# Antibody variants against an ArsR family regulator

The target is a DNA-binding transcriptional regulator of the ArsR family from Alphaproteobacteria.

Target sequence: MAERLSCETANLQARIDEASAFLKKLSNPDRLLICCALCDGERSVRELEDLLGIRQPGLSQQLAELREAGLVSARKAGKQVFYQLADPRVSRFISTMHDLFCS

Starting antibody Fv, numbered sequentially along each chain: VH: QITLKESGPTLVKPTQTLTLTCTFSGFSLRTNPMPPSWIRQPPGKALEWLALIYRFLKDSNNPSLKSRLTVTKDTSKNQVVLTMTNMDPVDTATYYCARAGGRNRFDYWGQGTLVTVSS VL: DIQMTQSPSSLSTSVGDRVTITCRASQGIDINLAWYQQKPGKAPKLLIYEASKLQSGVASRFSGSGSGTDFTFTISSLQPEDVATYFCQQGQRPPLTFGQGTKLEIK

Predicted complex (target, then binder):
């Protein structure tokens, strides 16, 4: 039985686990909105707060979750920290969600 | 080469609704991360920002015009549309479409269209 | 709302002179300031962004400095083609706002 299982079965399980982890990170409404905003380019924490109305410290906590998952990255400029999408799958996922729910 | 072009009427009577269209070339509204914007300039006066049009979020509109101002996007035609109701002579201005880059700088502008509101 | 105040409102000077224009924000905007040139009948042209960064294709005689609330725009040596109106703009927070402009002329 096990010898007849192809690499395709092992690859499918790894891809399901990866997709599940990705969806789990994006299932939070605040993290989803942050990703939507970053689809229009990089934003500072202050810009995200103003645009989304997500209060501190919750906004910084959600940004940390996204950064630890590799979905966003940060850079410093001036006195501010700017976030951008780091995983190209995020914008494609958001576009698909938008097509499904905002027809 | 990226270009933006405004089109619509140049003369509107008071109380009428203005509709302006901005057509984008060399840049896709569906996939591009840089939001379109509408900006106007009354003759001899400062520029006044009207709206930013986001891909997936509710648009940001100038609150001084919020009830009169509607923006829509048609990605199939690569266009954004400005609608302003109840036009008044004080709304006489050159209307520009533009593209916002990072930190909301406007790196590309249309040529503008003068809209005159008079009886 | 963040108001942008430019000084002077107009300026007349000679080719080769150094030109300085200032812009003050009513609230802190860090470095989120842009400078534009506008010639009669034309759309604005972005010259400087993030207070001090030169836009691609813009001559090096143009420069900007400042942070917080006080910003300066400089033309190191005025050229005849620099006759225009110059505007600052804050990009920190909607509503996005522009200075009233500085009309630059040659004597």
């Amino acid at each position: 039985m096990a010898e007849r299982l192809s690499c395709e079965t092992a690859n499918l399980q790894a891809r399901i686990d990866e997709a599940s982890a990705f969806l789990k990170k994006l299932s939070n409404p605040d993290r989803l909105l942050i990703c939507c905003a970053l689809c229009d380019g990089e934003r500072s924490v202050r810009e995200l707060e103003d645009l989304l109305g997500i209060r501190q410290p919750g906004l910084s906590q959600q940004l940390a979750e996204l950064r630890e998952a590799g979905l966003v990255s940060a850079r410093k400029a001036g006195k501010q920290v700017f976030y951008q999408l780091a995983d190209p799958r995020v914008s494609r996922f958001i576009s698909t969600m938008h097509d499904l729910f905002c027809s | 080469q990226i270009t933006l072009k405004e089109s619509g009427p140049t003369l509107v009577k008071p109380t009428q609704t203005l509709t302006l269209t901005c057509t984008f070339s060399g840049f896709s509204l569906r996939t591009n991360p840089m939001p379109p914007s509408w900006i106007r300039q009354p003759p001899g006066k400062a520029l006044e920002w009207l709206a930013l049009i986001y891909r997936f979020l509710k648009d940001s509109n100038n609150p001084s015009l919020k009830s009169r101002l509607t923006v829509t996007k048609d990605t199939s035609k690569n266009q954004v549309v400005l609608t302003m109701t109840n036009m008044d002579p004080v709304d006489t201005a050159t209307y520009y479409c533009a593209r916002a880059g990072g930190r909301n700088r406007f790196d590309y502008w249309g040529q503008g269209t003068l809209v005159t509101v008079s009886s | 709302d963040i108001q942008m105040t430019q000084s002077p409102s107009s300026l007349s000077t000679s080719v080769g002179d150094r030109v300085t224009i200032t812009c003050r924000a009513s609230q802190g905007i860090d470095i989120n300031l842009a400078w534009y040139q506008q010639k009669p009948g034309k759309a604005p042209k972005l010259l400087i962004y993030e207070a001090s960064k030169l836009q691609s294709g813009v001559a090096s005689r143009f420069s900007g400095s400042g942070s917080g609330t006080d910003f300066t725009f400089t033309i190191s040596s005025l050229q005849p083609e620099d006759v225009a109106t110059y505007f600052c703009q804050q990009g920190q927070r909607p509503p996005l706002t522009f200075g009233q402009g500085t009309k630059l002329e040659i004597k």

Every structure and every effect on binding described here is computed, not measured.

## Heavy L57S

Heavy L57, in CDR-H2, rests against a hydrophobic patch formed by target C36, A37, L51 and L52. The first candidate replaces it with serine.

Predicted binding is essentially unchanged, and the starting design remains the current lead. Serine gives up the patch but hydrogen-bonds to target D40 and R43, while nearby heavy-chain residues also trade packing for hydrogen bonds. The polar gains may offset the hydrophobic losses.

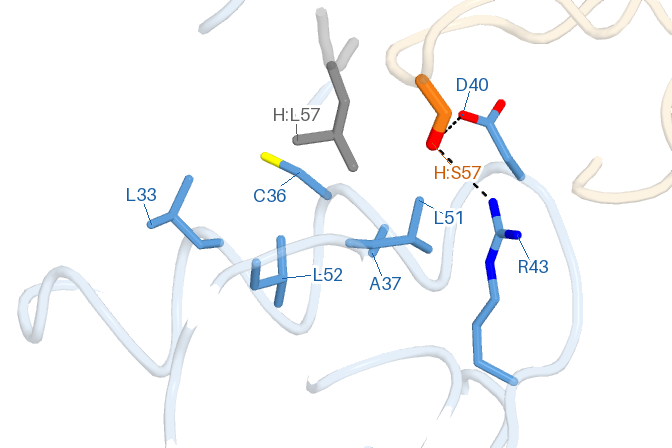
Heavy L57S, with the old side chain gray, the new one orange, and target residues including D40, R43 and L52 blue. The close-ups each come from a single predicted structure, whose polar contacts are dashed; the text follows the consensus of the predictions, so the two can differ.

## Heavy P35K + light D30Q

Heavy P35 in CDR-H1, which grazes target D40, becomes lysine. Light D30 in CDR-L1, which hydrogen-bonds to the backbone of target K79 and lies against Q80, becomes glutamine.

The pair is predicted to weaken binding. The complex cannot be modelled reliably, so contacts do not show which change is responsible.

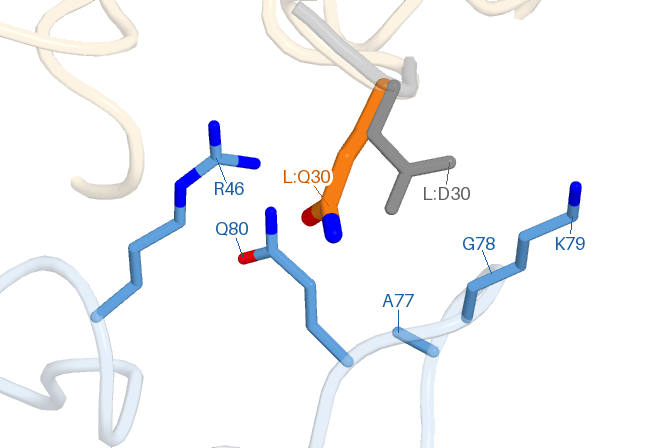
Light D30Q, overlaid on the earlier design's pose, near target K79 and Q80.

## Heavy Y54F

Heavy Y54 in CDR-H2 sits against target D40 and L51. A change to phenylalanine removes only its hydroxyl.

This makes little difference to predicted binding, and tyrosine stays. Phenylalanine keeps the same partners, suggesting that the ring does the work. Added contacts from heavy N104 to target E47 and from light D30 to target G78 bring no evident benefit.

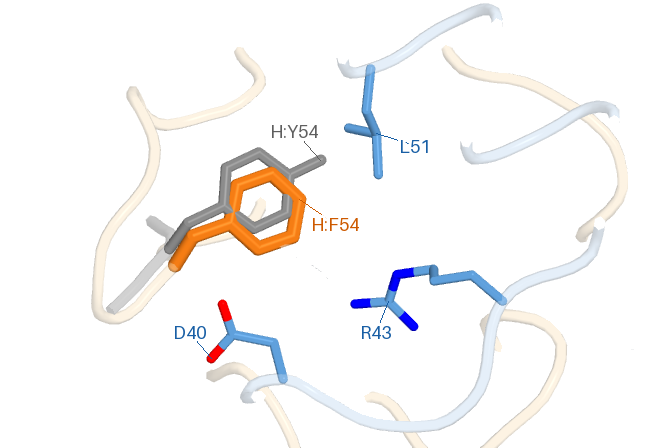
Heavy Y54F beside target D40, R43 and L51.

## Light I31W + R93W

Tryptophan replaces both light I31, a CDR-L1 residue that brushes target G78, and light R93, a CDR-L3 residue that forms a salt bridge with target D50 close to the positive charge of target R46.

Together they are predicted to weaken binding greatly, and no dependable binding mode emerges. The loss of the salt bridge and the added bulk are both plausible causes.

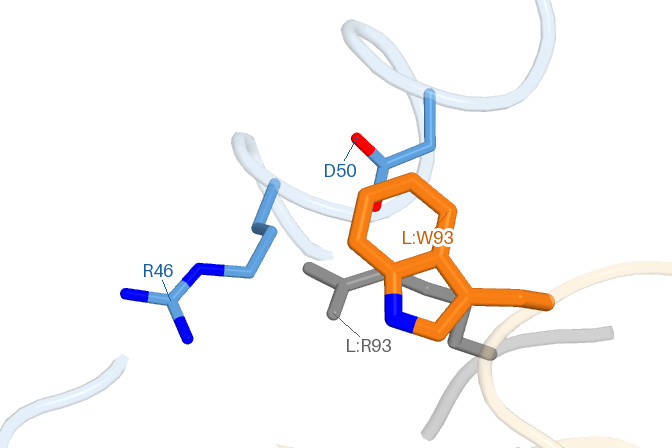
Light R93W with target R46 and D50.

## Light D30Y + G91R

Light D30, the partner of target K79 and Q80, changes to tyrosine. Light G91 in CDR-L3, in marginal contact with target E47, changes to arginine.

Binding is predicted to weaken, so the starting design is still the current lead. With the antibody's placement uncertain, neither change can be singled out.

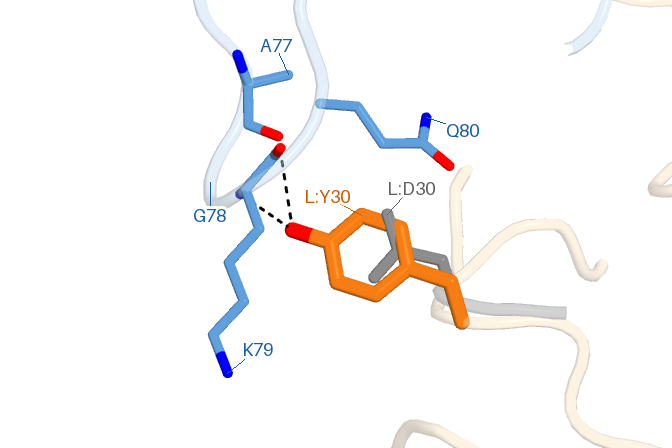
Light D30Y next to target A77, G78, K79 and Q80.

## Heavy L57K

This candidate puts lysine in place of heavy L57, the leucine that covers target C36, A37, L51 and L52.

The change is predicted to weaken binding sharply and leaves no reliable model of the complex. Since serine is tolerated here, losing leucine is not explanation enough. A long, charged side chain is probably costly to bury against this nonpolar patch.

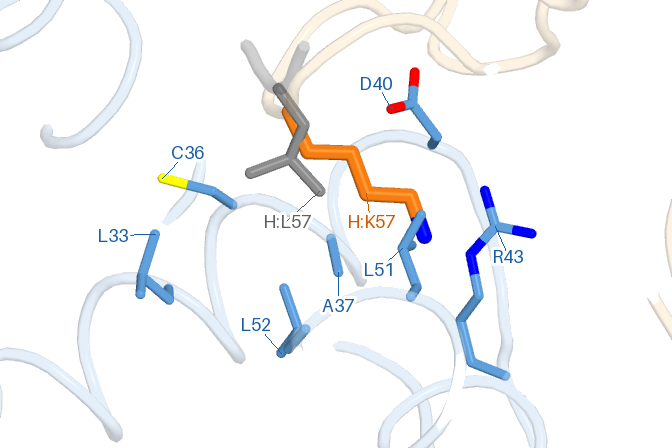
Heavy L57K, superimposed on the earlier design's pose, among target C36, A37, L51 and L52.

## Heavy G102S + light Q92Y

Heavy G102 in CDR-H3 has no consistent target partner, while light Q92 in CDR-L3 hydrogen-bonds to target Q80. They become serine and tyrosine, respectively.

The combination is predicted to strengthen binding and becomes the current lead. Heavy S102 meets target E42, and light Y92 lies against target R46 and hydrogen-bonds to it through its own backbone. Light D30 loses its bond to the target K79 backbone. Broader packing may explain the gain, as aromatic rings often suit arginine, but the two changes are not tested separately.

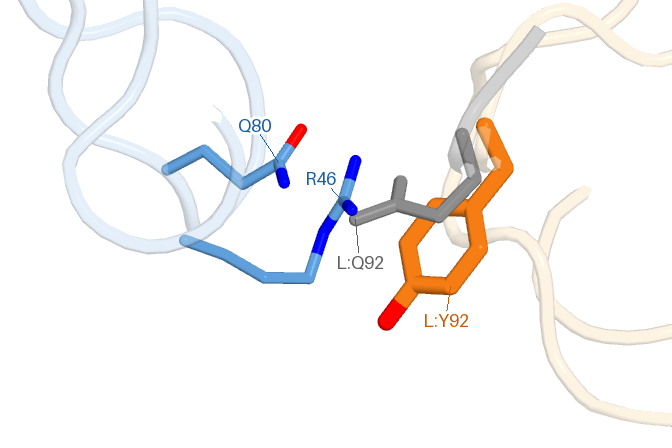
Light Q92Y with target R46 and Q80.

## Light R93Y

Light R93 still pairs with target D50, close to target R46. Here it alone changes, to tyrosine.

A large weakening of binding is predicted. The ring touches target D50 but offers it no opposite charge. The salt bridge apparently matters more than any relief of repulsion from target R46.

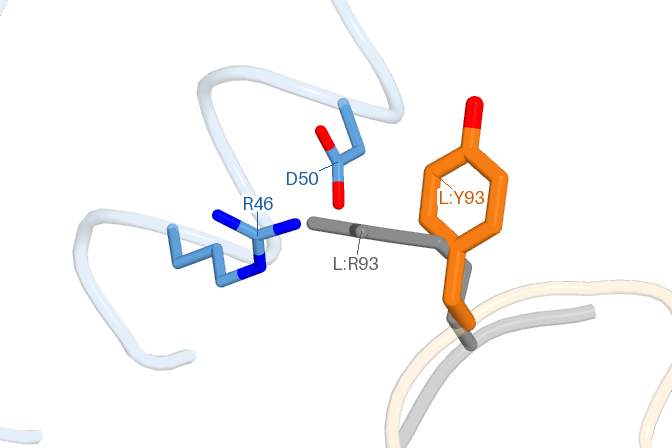
Light R93Y beside target R46 and D50.

## Light R93E

Glutamate at the same position reverses the charge that light R93 presents to target D50 and R46.

The reversal is predicted to weaken binding, and arginine is retained. Light E93 puts a negative charge near target D50, and heavy P35 loses contact with target D40. This again points to the value of the salt bridge, although the contacts do not explain why glutamate costs less than tyrosine.

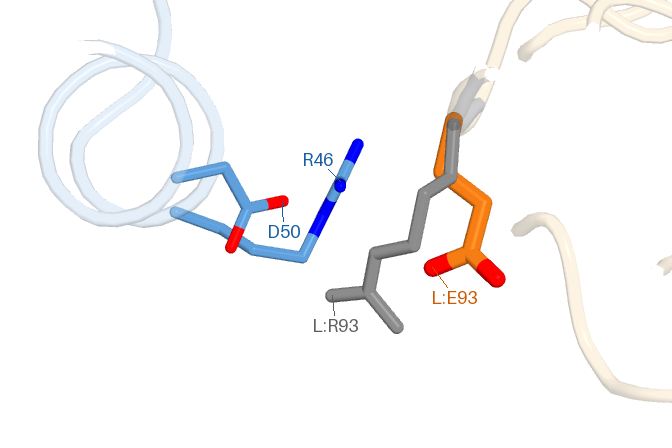
Light R93E near target R46 and D50.

## Light D30Y

In the current lead, light D30 hydrogen-bonds to target Q80. Tyrosine now replaces it with no accompanying change.

Predicted binding weakens markedly. Tyrosine lies against target K79 and Q80 without the hydrogen bond, and light Y92 loses its backbone bond to target R46. In this setting, those losses seem to outweigh a new salt bridge between heavy R55 and target D40.

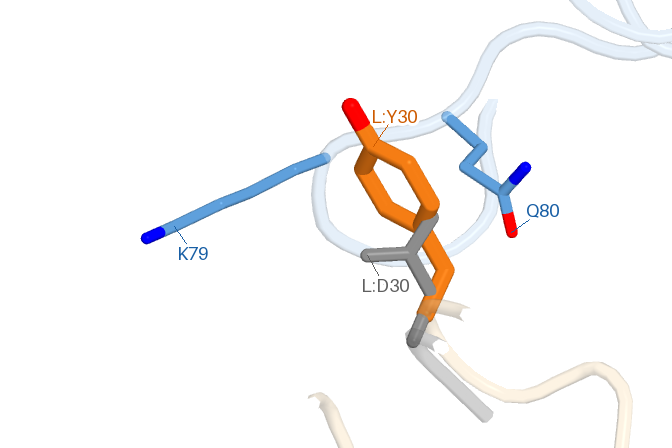
Light D30Y alongside target K79 and Q80.

## Heavy R55F + light D30S

Heavy R55 in CDR-H2 hydrogen-bonds to the backbone of target C39, rests on target D40 and bonds to it through its own backbone. It becomes phenylalanine, while light D30, bonded to target Q80, becomes serine.

These changes are predicted to weaken binding severely, with no trustworthy arrangement of the complex. Phenylalanine cannot supply arginine's side-chain hydrogen bond, which may contribute, but the serine could share the blame.

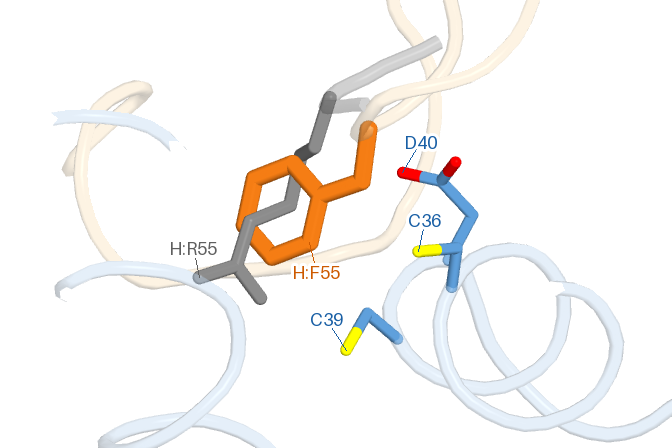
Heavy R55F, placed on the earlier design's pose, with target C36, C39 and D40.

## Heavy M34G + D59N

Heavy M34 in CDR-H1 only skims target D40, and heavy D59 in CDR-H2 makes no lasting contact with the target. The candidate substitutes glycine and asparagine, respectively.

The pair is predicted to strengthen binding greatly, and both changes pass into the current lead. Heavy G34 forms a backbone-to-backbone hydrogen bond with target D40, while heavy N59 still has no steady partner. Removing methionine may let the loop settle, and removing a negative charge may suit the acidic residues of the site. Their shares in the gain are unknown.

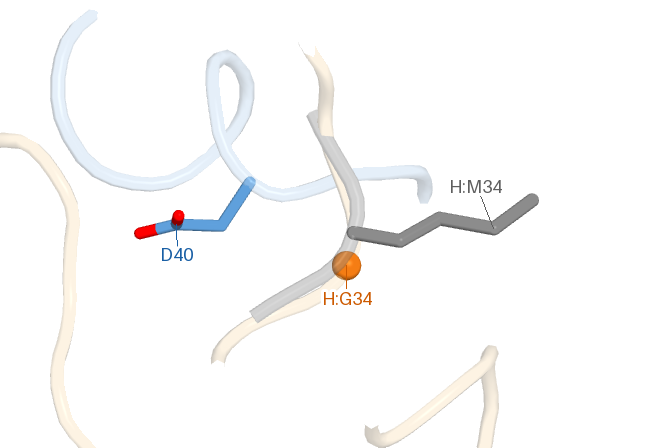
Heavy M34G next to target D40.

## Heavy R103M

Heavy R103 in CDR-H3 forms salt bridges with target E42 and E47, bonds to the E42 backbone and leans on E47 and F82. It also lies near the like-charged target R75. Methionine takes its place.

The change is predicted to strengthen binding and is carried forward. Methionine keeps only the contact with target F82, but heavy S102 gains a hydrogen bond to target E42, and light D30 engages target G78 and the K79 backbone. A neutral, flexible side chain probably suits the aromatic ring while avoiding repulsion from target R75. Salt bridges do not always repay the cost of taking a charge out of water.

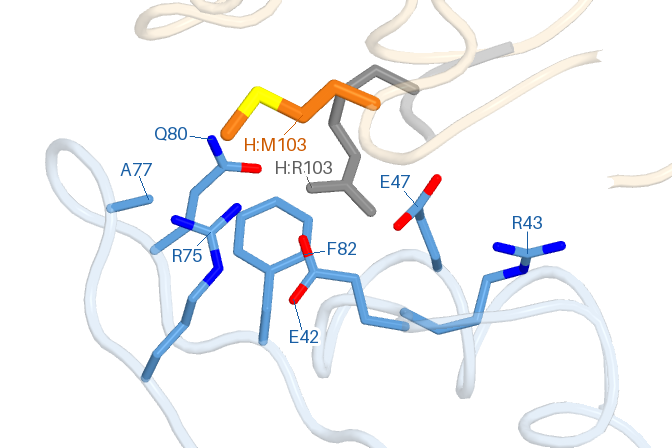
Heavy R103M among target E42, E47, R75 and F82.

## Heavy G34Y

Heavy G34, whose backbone bonds to that of target D40, changes to tyrosine.

Predicted binding holds about level, and glycine stays. Tyrosine makes only glancing contact with target D40, and the hydrogen bond disappears. Neither that bond nor glycine's small size therefore seems sufficient to explain the gain from heavy M34G + D59N.

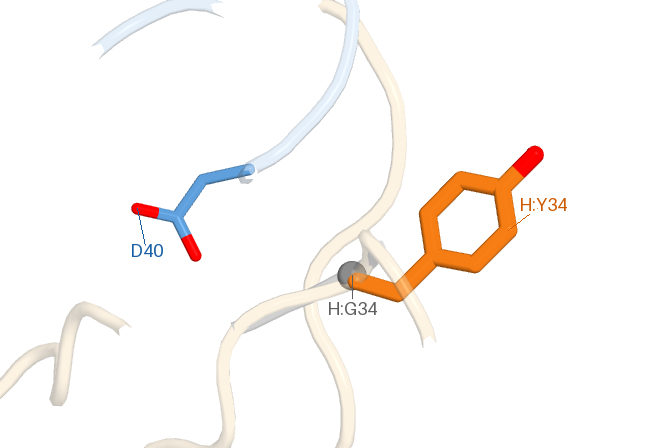
Heavy G34Y beside target D40.

## Heavy P33G

Heavy P33 in CDR-H1 rests against target D40. Glycine replaces its rigid ring with a flexible link.

No appreciable change in binding is predicted, so the current lead keeps proline. Glycine just reaches target C39 and D40, while heavy R55 adds a hydrogen bond to target S95 that may compensate for the lost packing.

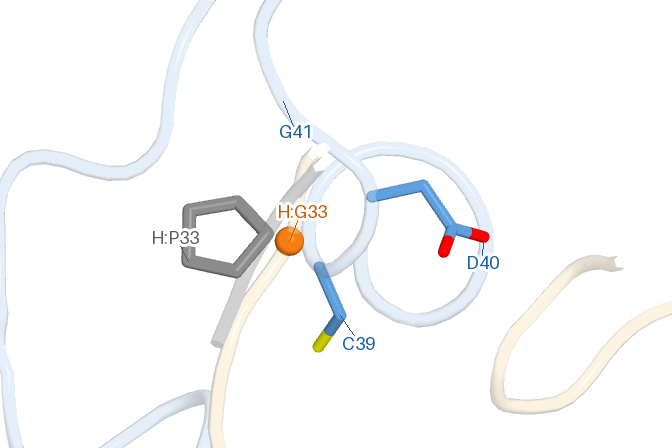
Heavy P33G with target C39, D40 and G41.

## Light D30Y in the presence of heavy G34, N59 and M103

Light D30 now lies along target G78, K79 and Q80, hydrogen-bonding to the backbones of K79 and Q80 and to the Q80 side chain. It is again changed to tyrosine.

This time predicted binding stays about the same, and aspartate is kept. Tyrosine contacts target K79 and Q80, while light I31 and R93 lose their packing against target G78 and R46, respectively. The contacts do not explain the tolerance, but the contrast with the earlier result shows that a change's predicted cost depends on the rest of the antibody.

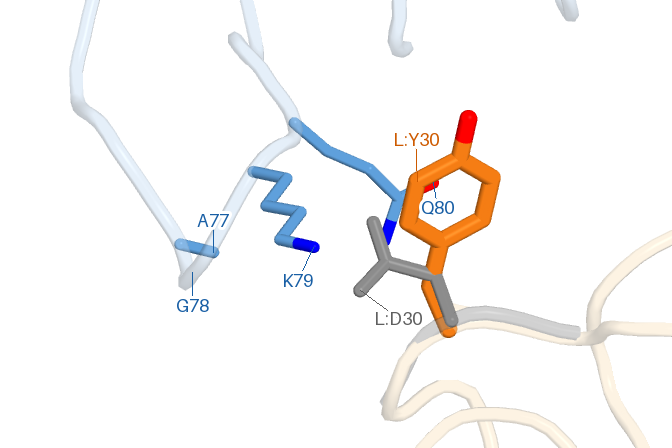
Light D30Y near target A77, G78, K79 and Q80.

## Heavy L57F + light D30T

Heavy L57, now touching target A37 and L52, becomes phenylalanine. Light D30, with its contacts along target G78 to Q80, becomes threonine.

The combination is predicted to weaken binding and is set aside. Phenylalanine additionally reaches target L33, C36 and L51, but heavy Y54 loses target L51 and heavy F56 loses target S95. Threonine holds only target Q80, and light I31 leaves target G78, though heavy S102 gains a bond to target R75. The larger ring may displace its neighbors, or the reduced CDR-L1 contact may be responsible.

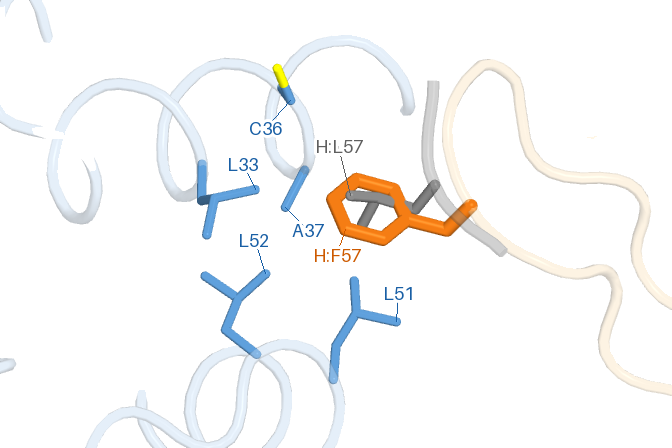
Heavy L57F among target L33, C36, A37, L51 and L52.

## The resulting design

The best design overall carries heavy M34G + D59N + G102S + R103M and light Q92Y. It is predicted to bind far more strongly than the start, and its interface is modelled with confidence.

Final sequence: VH: QITLKESGPTLVKPTQTLTLTCTFSGFSLRTNPGPPSWIRQPPGKALEWLALIYRFLKNSNNPSLKSRLTVTKDTSKNQVVLTMTNMDPVDTATYYCARAGSMNRFDYWGQGTLVTVSS VL: DIQMTQSPSSLSTSVGDRVTITCRASQGIDINLAWYQQKPGKAPKLLIYEASKLQSGVASRFSGSGSGTDFTFTISSLQPEDVATYFCQQGYRPPLTFGQGTKLEIK

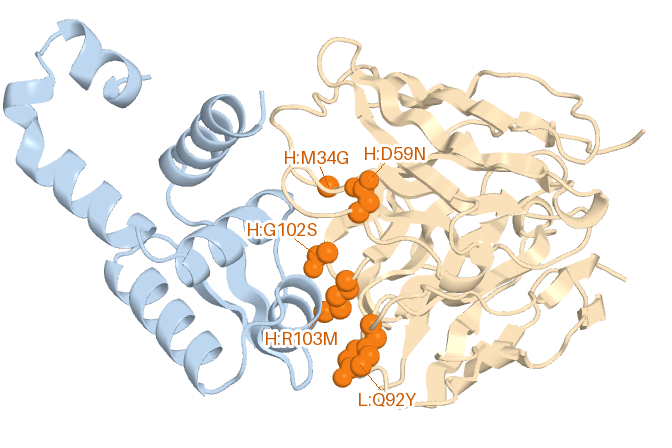
The whole final complex, with the target pale blue, the antibody pale orange and side chains that differ from the start as orange spheres.

## What this target wants from a binder

The predictions favor a CDR-H2 that covers the target's helices with nonpolar side chains: an aromatic ring at heavy 54 against target L51, heavy F56 against target C36, I94 and H98, and leucine at heavy 57, where serine is also tolerated. Heavy R55 and CDR-H1 gather around target D40. Heavy G34 and N59 are favored as a pair, although position 34 also accepts tyrosine and position 33 accepts glycine.

In CDR-H3, neutral methionine is preferred to arginine at heavy 103, beside target F82 and R75. Heavy S102 and light Y92, also favored together, meet target E42 and R46. Light 93 does best with arginine opposite target D50, and aspartate is the most dependable choice at light 30, beside target K79 and Q80.

The predictions argue against lysine at heavy 57 and against aromatic or acidic residues at light 93. Tyrosine at light 30 is neutral at best and can be very costly. Bulky replacements at heavy 35 and 57 or light 31 and 91, and phenylalanine at heavy 55, also call for caution, though the evidence against them comes largely from paired changes.